# A helical minibinder against a P27 family phage terminase small subunit

## The starting interface

The starting design is an 88-residue helical minibinder that lies against the small subunit of a P27 family phage terminase, or possibly one domain of it.

Target sequence: MKMSDLKKQLLRQIDVNDQMELEKVERYLDLVRLYRKMDKAVKQYGPIVEGFNGTQTYLKTNPAIAQKVTISRAIIALGKDLNLDDLNGKVVTDNQDDYDESDLT

Starting binder sequence: HFSPEERRRRVDALVEFLEGLIEELRQEEEPEEKLRAAGAIIVIKGLIEVAREGASIGWLILFVEDNKDVLSPEDYRSIIATIERLLN

Here is the predicted structure of the unmutated complex.
Amino acid sequence: MKMSDLKKQLLRQIDVNDQMELEKVERYLDLVRLYRKMDKAVKQYGPIVEGFNGTQTYLKTNPAIAQKVTISRAIIALGKDLNLDDLNGKVVTDNQDDYDESDLT
Amino acid sequence: HFSPEERRRRVDALVEFLEGLIEELRQEEEPEEKLRAAGAIIVIKGLIEVAREGASIGWLILFVEDNKDVLSPEDYRSIIATIERLLN
């Protein structure tokens, strides 16, 4: 889903005359962008990656997993605060063919 | 519909199941499998936290779906089945 389409869906579900809710929508969109970056890192590199310690490489759990989980919790909490329907799955399920360039910046 | 007390009992049962999976994952001895288990444990701990915070069954299922590629297929299926059995 494009970020612009997501923003339209969120704006339909809040009081657009409430500046606090508008600020929370922008925060929600920022969290979704961060989530997509972490999700891409997990998909691209897998659950185990190389770490570097000076001149030596070693294997470690992909740190993007923990970041993705933390961001997912923040998205869920903010969605509850905004009284959103079950949008979290639509944001994170990969039902769309591709991300827009703006979705990654 | 569950009463608040019944919902709490069902969430506690879900958490107990999830803590059991964490303990099984901690038993991995092979180095690569320990790293896979560490990732799965991070996901399962996150699930425990959102369940305790009162997330709906829909949000819990979506949280597990979001992290399907980190969980073993067996753990993914057993977690989904347990959420549905306890909270549906």
């Amino acid at each position: 889903m494009k970020m612009s389409d997501l923003k339209k869906q969120l704006l339909r579900q809040i009081d657009v005359n409430d500046q606090m809710e508008l600020e929370k929508v922008e925060r929600y969109l920022d969290l979704v962008r961060l989530y997509r970056k972490m999700d891409k890192a997990v998909k691209q590199y897998g659950p185990i990656v190389e770490g570097f310690n000076g001149t030596q490489t070693y294997l470690k759990t992909n740190p993007a997993i923990a970041q993705k989980v933390t961001i997912s919790r923040a998205i869920i909490a903010l969605g509850k605060d905004l009284n959103l329907d079950d949008l979290n799955g639509k944001v994170v399920t990969d039902n769309q063919d591709d991300y827009d360039e703006s979705d990654l910046t | 519909h569950f009463s608040p007390e019944e919902r709490r009992r069902r969430v506690d049962a879900l958490v107990e199941f999830l803590e059991g999976l964490i303990e099984e994952l901690r038993q991995e001895e092979e180095p690569e499998e320990k790293l896979r288990a560490a990732g799965a444990i991070i996901v399962i701990k996150g699930l425990i936290e959102v369940a305790r915070e009162g997330a709906s069954i829909g949000w819990l299922i979506l949280f597990v779906e979001d992290n399907k590629d980190v969980l073993s297929p067996e753990d993914y299926r057993s977690i989904i089945a347990t959420i549905e059995r306890l909270l549906n």

Binder helix 2 begins against the target's strands, where Glu32, Leu35 and Arg36 meet target Ile48. Leu35 also contacts target Leu59 and Lys60 and makes a backbone hydrogen bond to Thr61. Further along, binder Ile42, Glu49, Val50 and Glu53 follow the target helix that carries Ile65 through Lys80. Binder helix 3 contacts the same helix, together with target Tyr35 and the loop around Gly89.

All structures here are predicted, and every verdict on binding comes from computing their interfaces rather than from measurement. Each variant is made from, and compared with, the best design so far, called the template.

## The helical face and its surroundings

The first variant combines R36D and F63Y, and predicted affinity decreases sharply. Asp36 hardly reaches target Ile48, against which the longer arginine rests. In helix 3, Tyr63 keeps the phenylalanine's contact with target Ser72 but loses Val69, and binder Leu62 leaves target Gly89. Thinner nonpolar packing at two sites may explain the result, though neither edit is isolated.

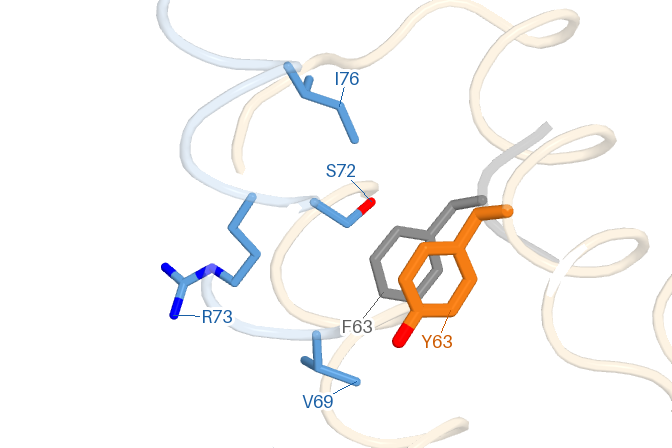
F63Y near target Val69, Ser72, Arg73 and Ile76, with the old side chain in gray, the new one in orange and target residues in blue. The close-ups each come from a single predicted structure, whose polar contacts are dashed; the text follows the consensus of the predictions, so the two can differ.

I42A is disfavored by the calculation. Ile42, in the middle of helix 2, covers target Ile65, Ala66 and Val69, whereas alanine only grazes Val69. Binder Trp59 also shifts from target Asn88 to Asp86. A methyl group is probably too small to cover this hydrophobic patch.

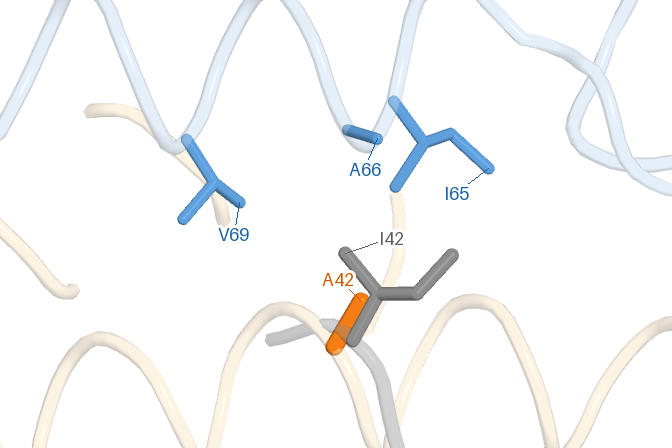
I42A opposite target Ile65, Ala66 and Val69.

Q27K leaves predicted affinity essentially unchanged. Neither glutamine nor lysine at this helix 1 position makes a lasting contact with the target, so the added charge has no evident partner. Binder Trp59 exchanges target Asn88 for Val92 without apparent consequence.

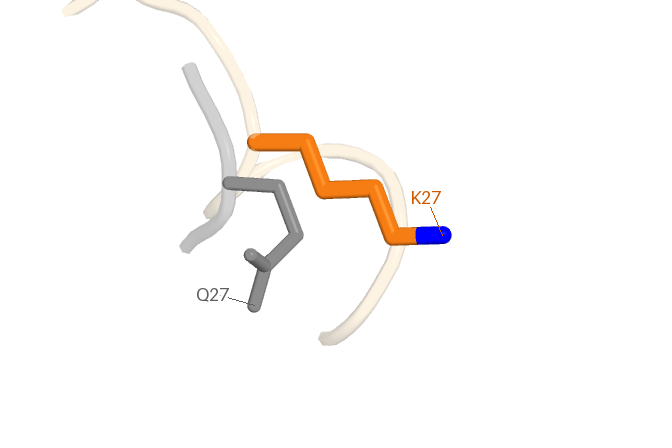
Q27K, with no target residue near enough to be shown.

Together, G39S and G54W are predicted to impair binding. Gly39 in helix 2 lies just against target Thr61 and Ile65. Serine adds only a faint contact with Pro47, and the backbone hydrogen bond from binder Leu35 to target Thr61 disappears. In the loop after helix 2, Trp54 merely brushes target Lys80, as glycine does. A side chain at 39 may crowd the approach to the strand, but the tryptophan could also contribute.

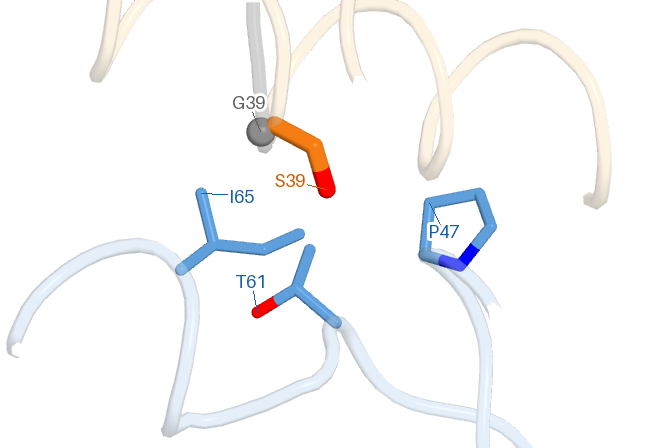
G39S beside target Pro47, Thr61 and Ile65.

## Helix 3 beside target Lys68

With N67Y, predicted affinity increases. Asn67 scarcely meets target Lys68 and Val69. Tyrosine packs against both and hydrogen bonds to their backbone and to Ser72, although binder Phe63 gives up its own contact with Val69. The larger, partly polar side chain appears to fill an underused site. This variant becomes the template.

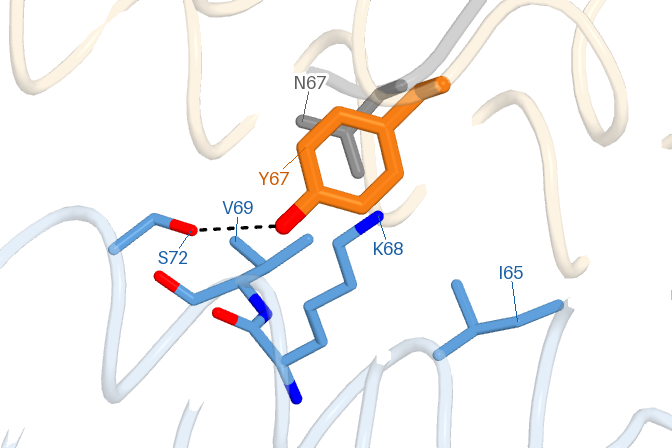
N67Y against target Ile65, Lys68, Val69 and Ser72.

The pair D66Y and V70L is disfavored by the calculation. In the template, Asp66 hydrogen bonds to target Tyr35 and makes a backbone hydrogen bond with Lys68. Tyr66 loses both, bonding instead to the backbone of target Gly89 while staying against Thr93. Leu70 contacts target Ile65 just as valine does. Binder Tyr67 gains packing on target Ser72, but the salt bridge from binder Glu49 to target Arg73 is lost. The polar contacts surrendered may outweigh those gained.

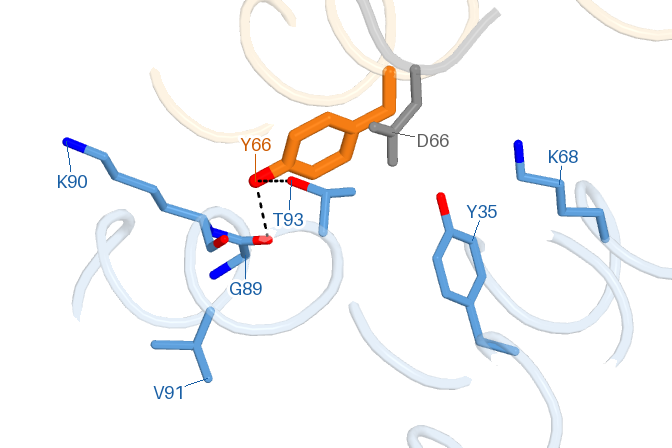
D66Y among target Tyr35, Lys68, Gly89 and Thr93.

## Helix 2 and its flanking contacts

L35F, R36N and V50P together are predicted to impair binding severely. The complex has no reliable predicted arrangement, so new contacts cannot be assigned. The edits replace two residues that rest on the target's strands and one that meets target Arg73 and Ile76. Proline within helix 2 is a plausible cause, since it lacks the amide hydrogen needed for helical bonding, but the three effects cannot be separated.

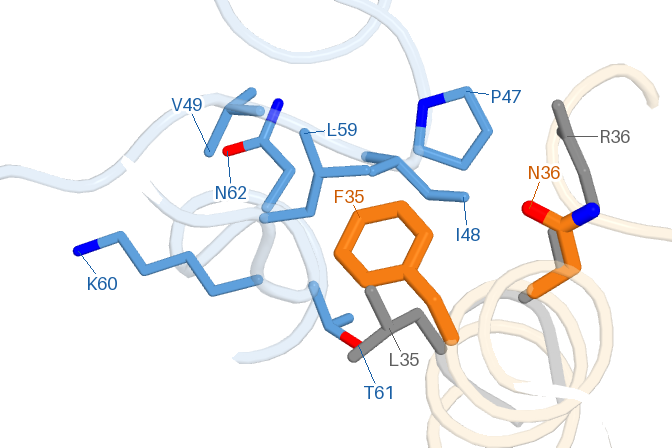
L35F and R36N overlaid on the template's pose, near target Ile48, Leu59, Lys60 and Thr61.

E53R with S56D also brings a large decrease in predicted affinity, and again the binder cannot be placed with confidence. In the template, Glu53 forms a salt bridge with target Arg73 and a backbone hydrogen bond with Lys80, while loop residue Ser56 hydrogen bonds to target Asp86. Each edit would set like charges together, which suggests repulsion at one or both sites.

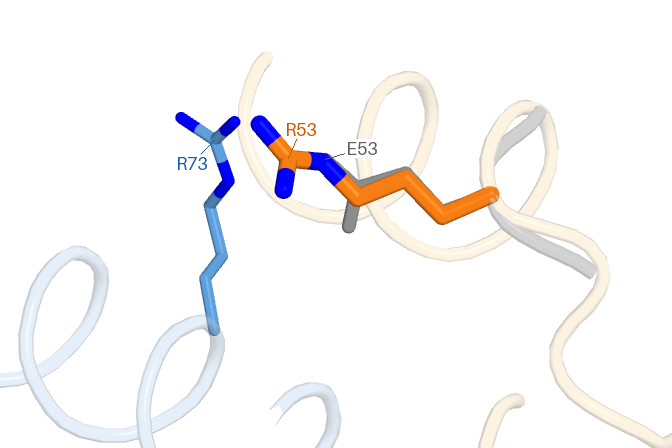
E53R overlaid on the template's pose, beside target Arg73.

The calculation disfavors F63Y combined with D66Y. Tyr63 adds target Ile76 to its contact with Ser72, and binder Tyr67 also packs on Ser72. Tyr66 lies against target Tyr35 and Val92 but makes neither of the aspartate's hydrogen bonds. The extra packing does not appear to compensate, although either tyrosine could be responsible.

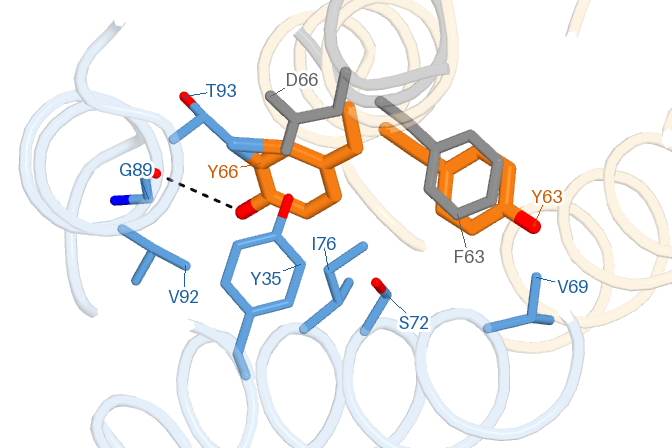
D66Y and F63Y near target Tyr35, Ser72, Ile76 and Val92.

A variant carrying L35Y, G54K and V70I is neutral in the calculation. Binder Tyr35 loses target Ile48 but preserves the leucine's contacts with Leu59 and Lys60 and its backbone bond to Thr61. Lys54 gains a backbone hydrogen bond with target Lys80, and Ile70 reaches target Pro47 as well as Ile65. Small gains and losses may cancel, and the template is retained.

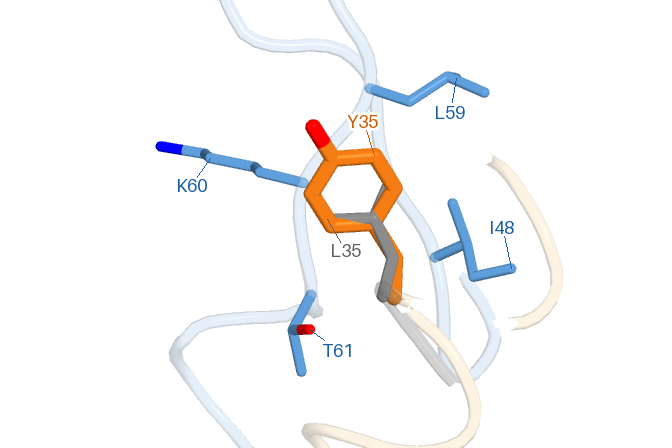
L35Y on target Ile48, Leu59, Lys60 and Thr61.

Predicted affinity decreases when E53R is paired with A55Y. Arg53 loses the glutamate's bonds to target Arg73 and Lys80 and only skims Ala77 and Lys80. In the loop, Tyr55 packs against target Ile76 and Lys80, which alanine hardly reaches. The binder shifts, however, taking Val50 off target Arg73 and Ile76, and Phe63 off Ser72. The new packing seems to come at the expense of established contacts.

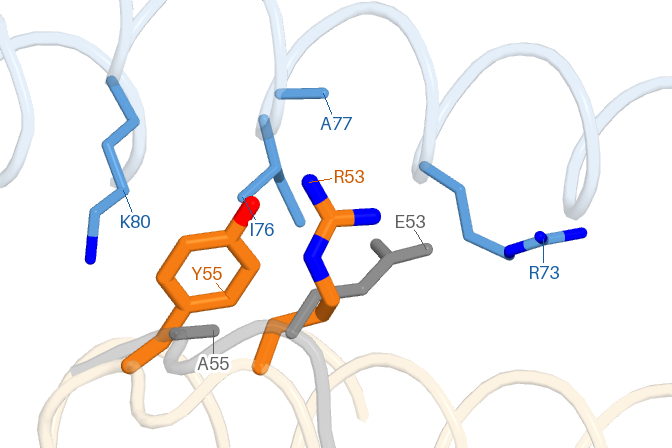
E53R and A55Y near target Arg73, Ile76, Ala77 and Lys80.

E32K makes no appreciable difference to predicted binding. Lysine rests on target Ile48 as glutamate does, despite the opposite charge. This contact at the start of helix 2 probably uses the aliphatic stem that both side chains share.

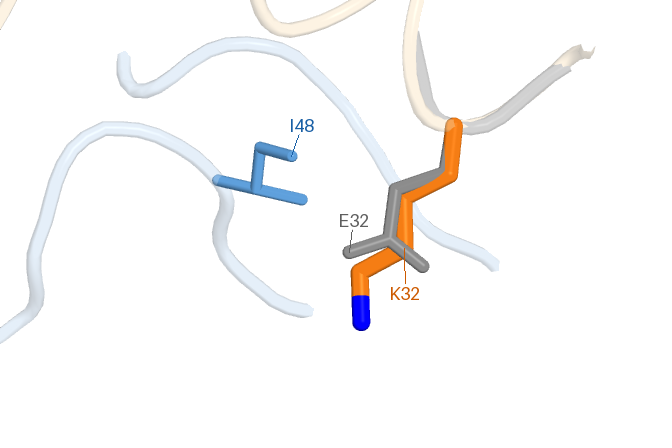
E32K next to target Ile48.

The combination of E32R, G39D and E53R is predicted to impair binding. Arg32 still meets target Ile48. Binder Asp39 presses on target Thr61 and Ile65 more closely than glycine, while binder Leu35 loses its bond to Thr61 and Ile42 loses Ile65. Arg53 keeps the backbone bond to target Lys80, but Arg73 loses its salt bridges to both 53 and binder Glu49. Crowding at 39 and charge reversal at 53 are both plausible causes.

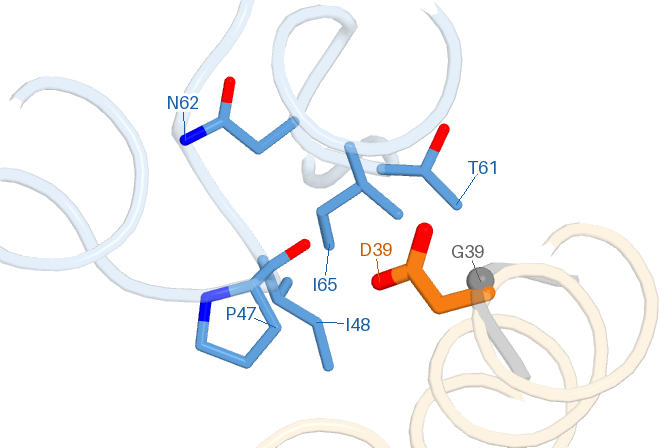
G39D beside target Pro47, Thr61 and Ile65.

## Helix 3 and the loop before it

Predicted affinity holds steady with Y67E. Glutamate replaces the tyrosine's packing and hydrogen bonds with a salt bridge to target Lys68. Binder Phe63 regains target Val69, while Asp66 leaves Thr93. Charge pairing thus seems able to substitute for the ring here, though the template keeps Tyr67.

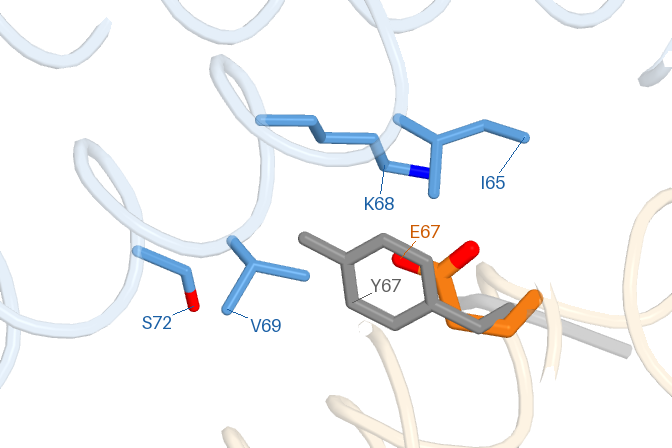
Y67E near target Lys68, Val69 and Ser72.

G54A and G58K together are likewise neutral in the calculation. Ala54 remains at the fringe of target Lys80, and Lys58 in helix 3 at the fringe of Asp86, much like the glycines. No salt bridge forms despite the complementary charges of Lys58 and Asp86.

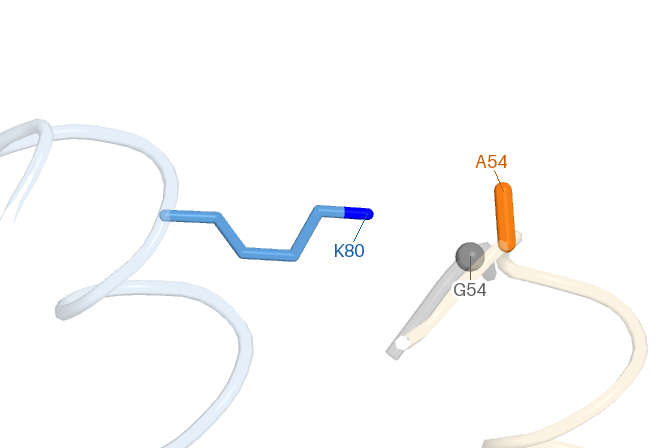
G54A near target Lys80.

G39V, G54W and Y67Q in combination are strongly disfavored by the calculation. Val39 packs on target Thr61 and Ile65, but binder Glu32 and Arg36 leave Ile48, and Leu35 loses its bond to Thr61. Trp54 adds no firm contact, and Gln67 only grazes target Lys68 and Ser72, giving up the tyrosine's interactions. Binder Phe63 and Asp66 gain packing on target Val69 and Tyr35, respectively. All three replacements of Gly39 coincide with loss of the Thr61 bond, suggesting a tight space, although none occurs alone.

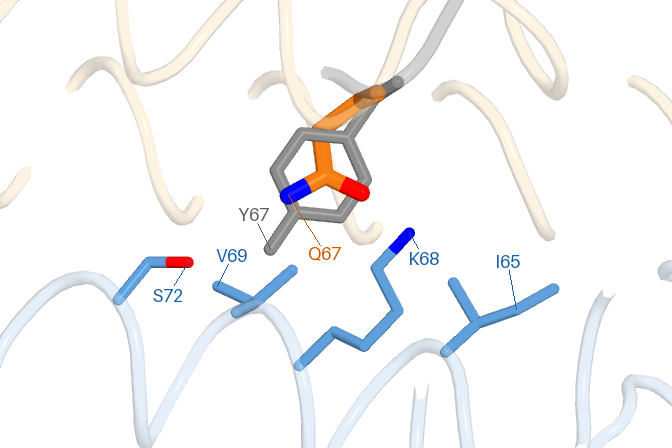
Y67Q near target Lys68, Val69 and Ser72.

L62E with Y67F is predicted to improve binding. Leu62 lies against target Gly89 and Lys90, whereas Glu62 packs on and hydrogen bonds to Thr93. Phe67 keeps the ring's contacts with target Lys68 and Val69 without the tyrosine's hydrogen bonds, which therefore seem dispensable. Target Val69 gains binder Phe63 and loses Ile42. Either edit could supply the gain, and both enter the template.

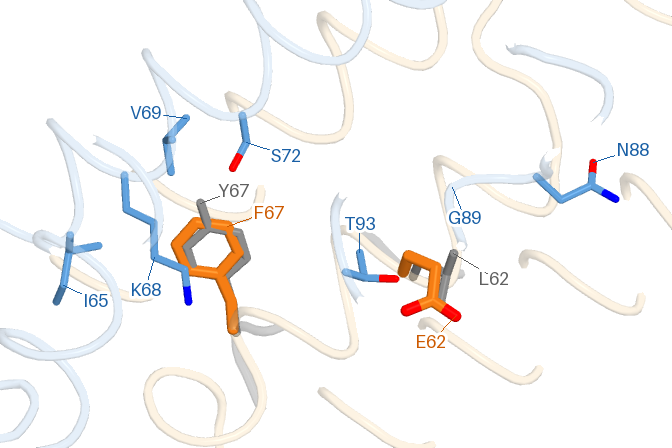
Y67F and L62E near target Lys68, Val69, Gly89 and Thr93.

The variant with E53D, D66M and F67N is favored by the calculation. Asp53 keeps the backbone bond to target Lys80 but not the salt bridge to Arg73. Met66 exchanges the aspartate's contacts with target Lys68 and Thr93 for packing on Tyr35 and Ser72, and makes a backbone hydrogen bond with Tyr35. Asn67 trades ring packing for a hydrogen bond to target Ser72. Binder Ile42 and Val43 now meet target Val69, and Trp59 reaches Gly79, while Glu62 leaves Thr93. A flexible methionine beside a smaller residue at 67 may let the helices settle together, but no edit is isolated. All three are carried forward.

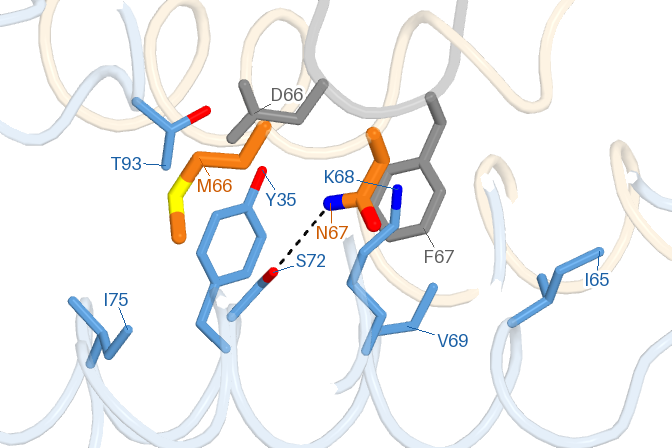
D66M and F67N near target Tyr35, Lys68, Val69 and Ser72.

## The resulting complex

This last template is the best design overall, with a confidently modelled interface and much higher predicted affinity than the start. It differs by E53D, L62E and D66M, since position 67 has returned to asparagine.

Final binder sequence: HFSPEERRRRVDALVEFLEGLIEELRQEEEPEEKLRAAGAIIVIKGLIEVARDGASIGWLIEFVEMNKDVLSPEDYRSIIATIERLLN

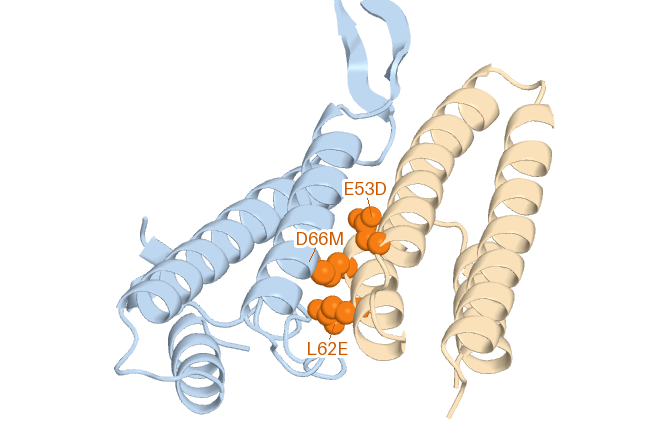
The final complex, with the target in pale blue, the binder in pale orange and side chains that differ from the start as orange spheres.

## What the target wants from a binder

The predictions favor hydrophobic coverage of the target helix from Ile65 to Ile76. Binder Ile42 has the most direct support, since alanine alone lowers predicted affinity, and Val43, Val50, Trp59, Phe63 and Val70 complete this surface in the final model. At the strands, the favored designs keep Leu35, Arg36 and Gly39, preserving contact with target Ile48 and the backbone bond to Thr61. Binder position 32 accepts either charge.

Around this core, the predictions favor an acidic residue at binder 53, near target Arg73 and Lys80, although the salt bridge itself is not essential. The best design also keeps Ser56 opposite target Asp86, places Glu62 against the target loop and packs Met66 on target Tyr35. Position 67 depends on context: tyrosine or glutamate is predicted to outperform asparagine in the starting background, yet asparagine serves beside Met66.

The calculations argue against shrinking Ile42 and, from combined edits only, against a side chain at binder 39, arginine at 53, tryptophan at 54 and tyrosine at 63 or 66. Shortening Arg36, placing proline at 50 and putting aspartate at 56 occur only in strongly disfavored variants and warrant similar caution.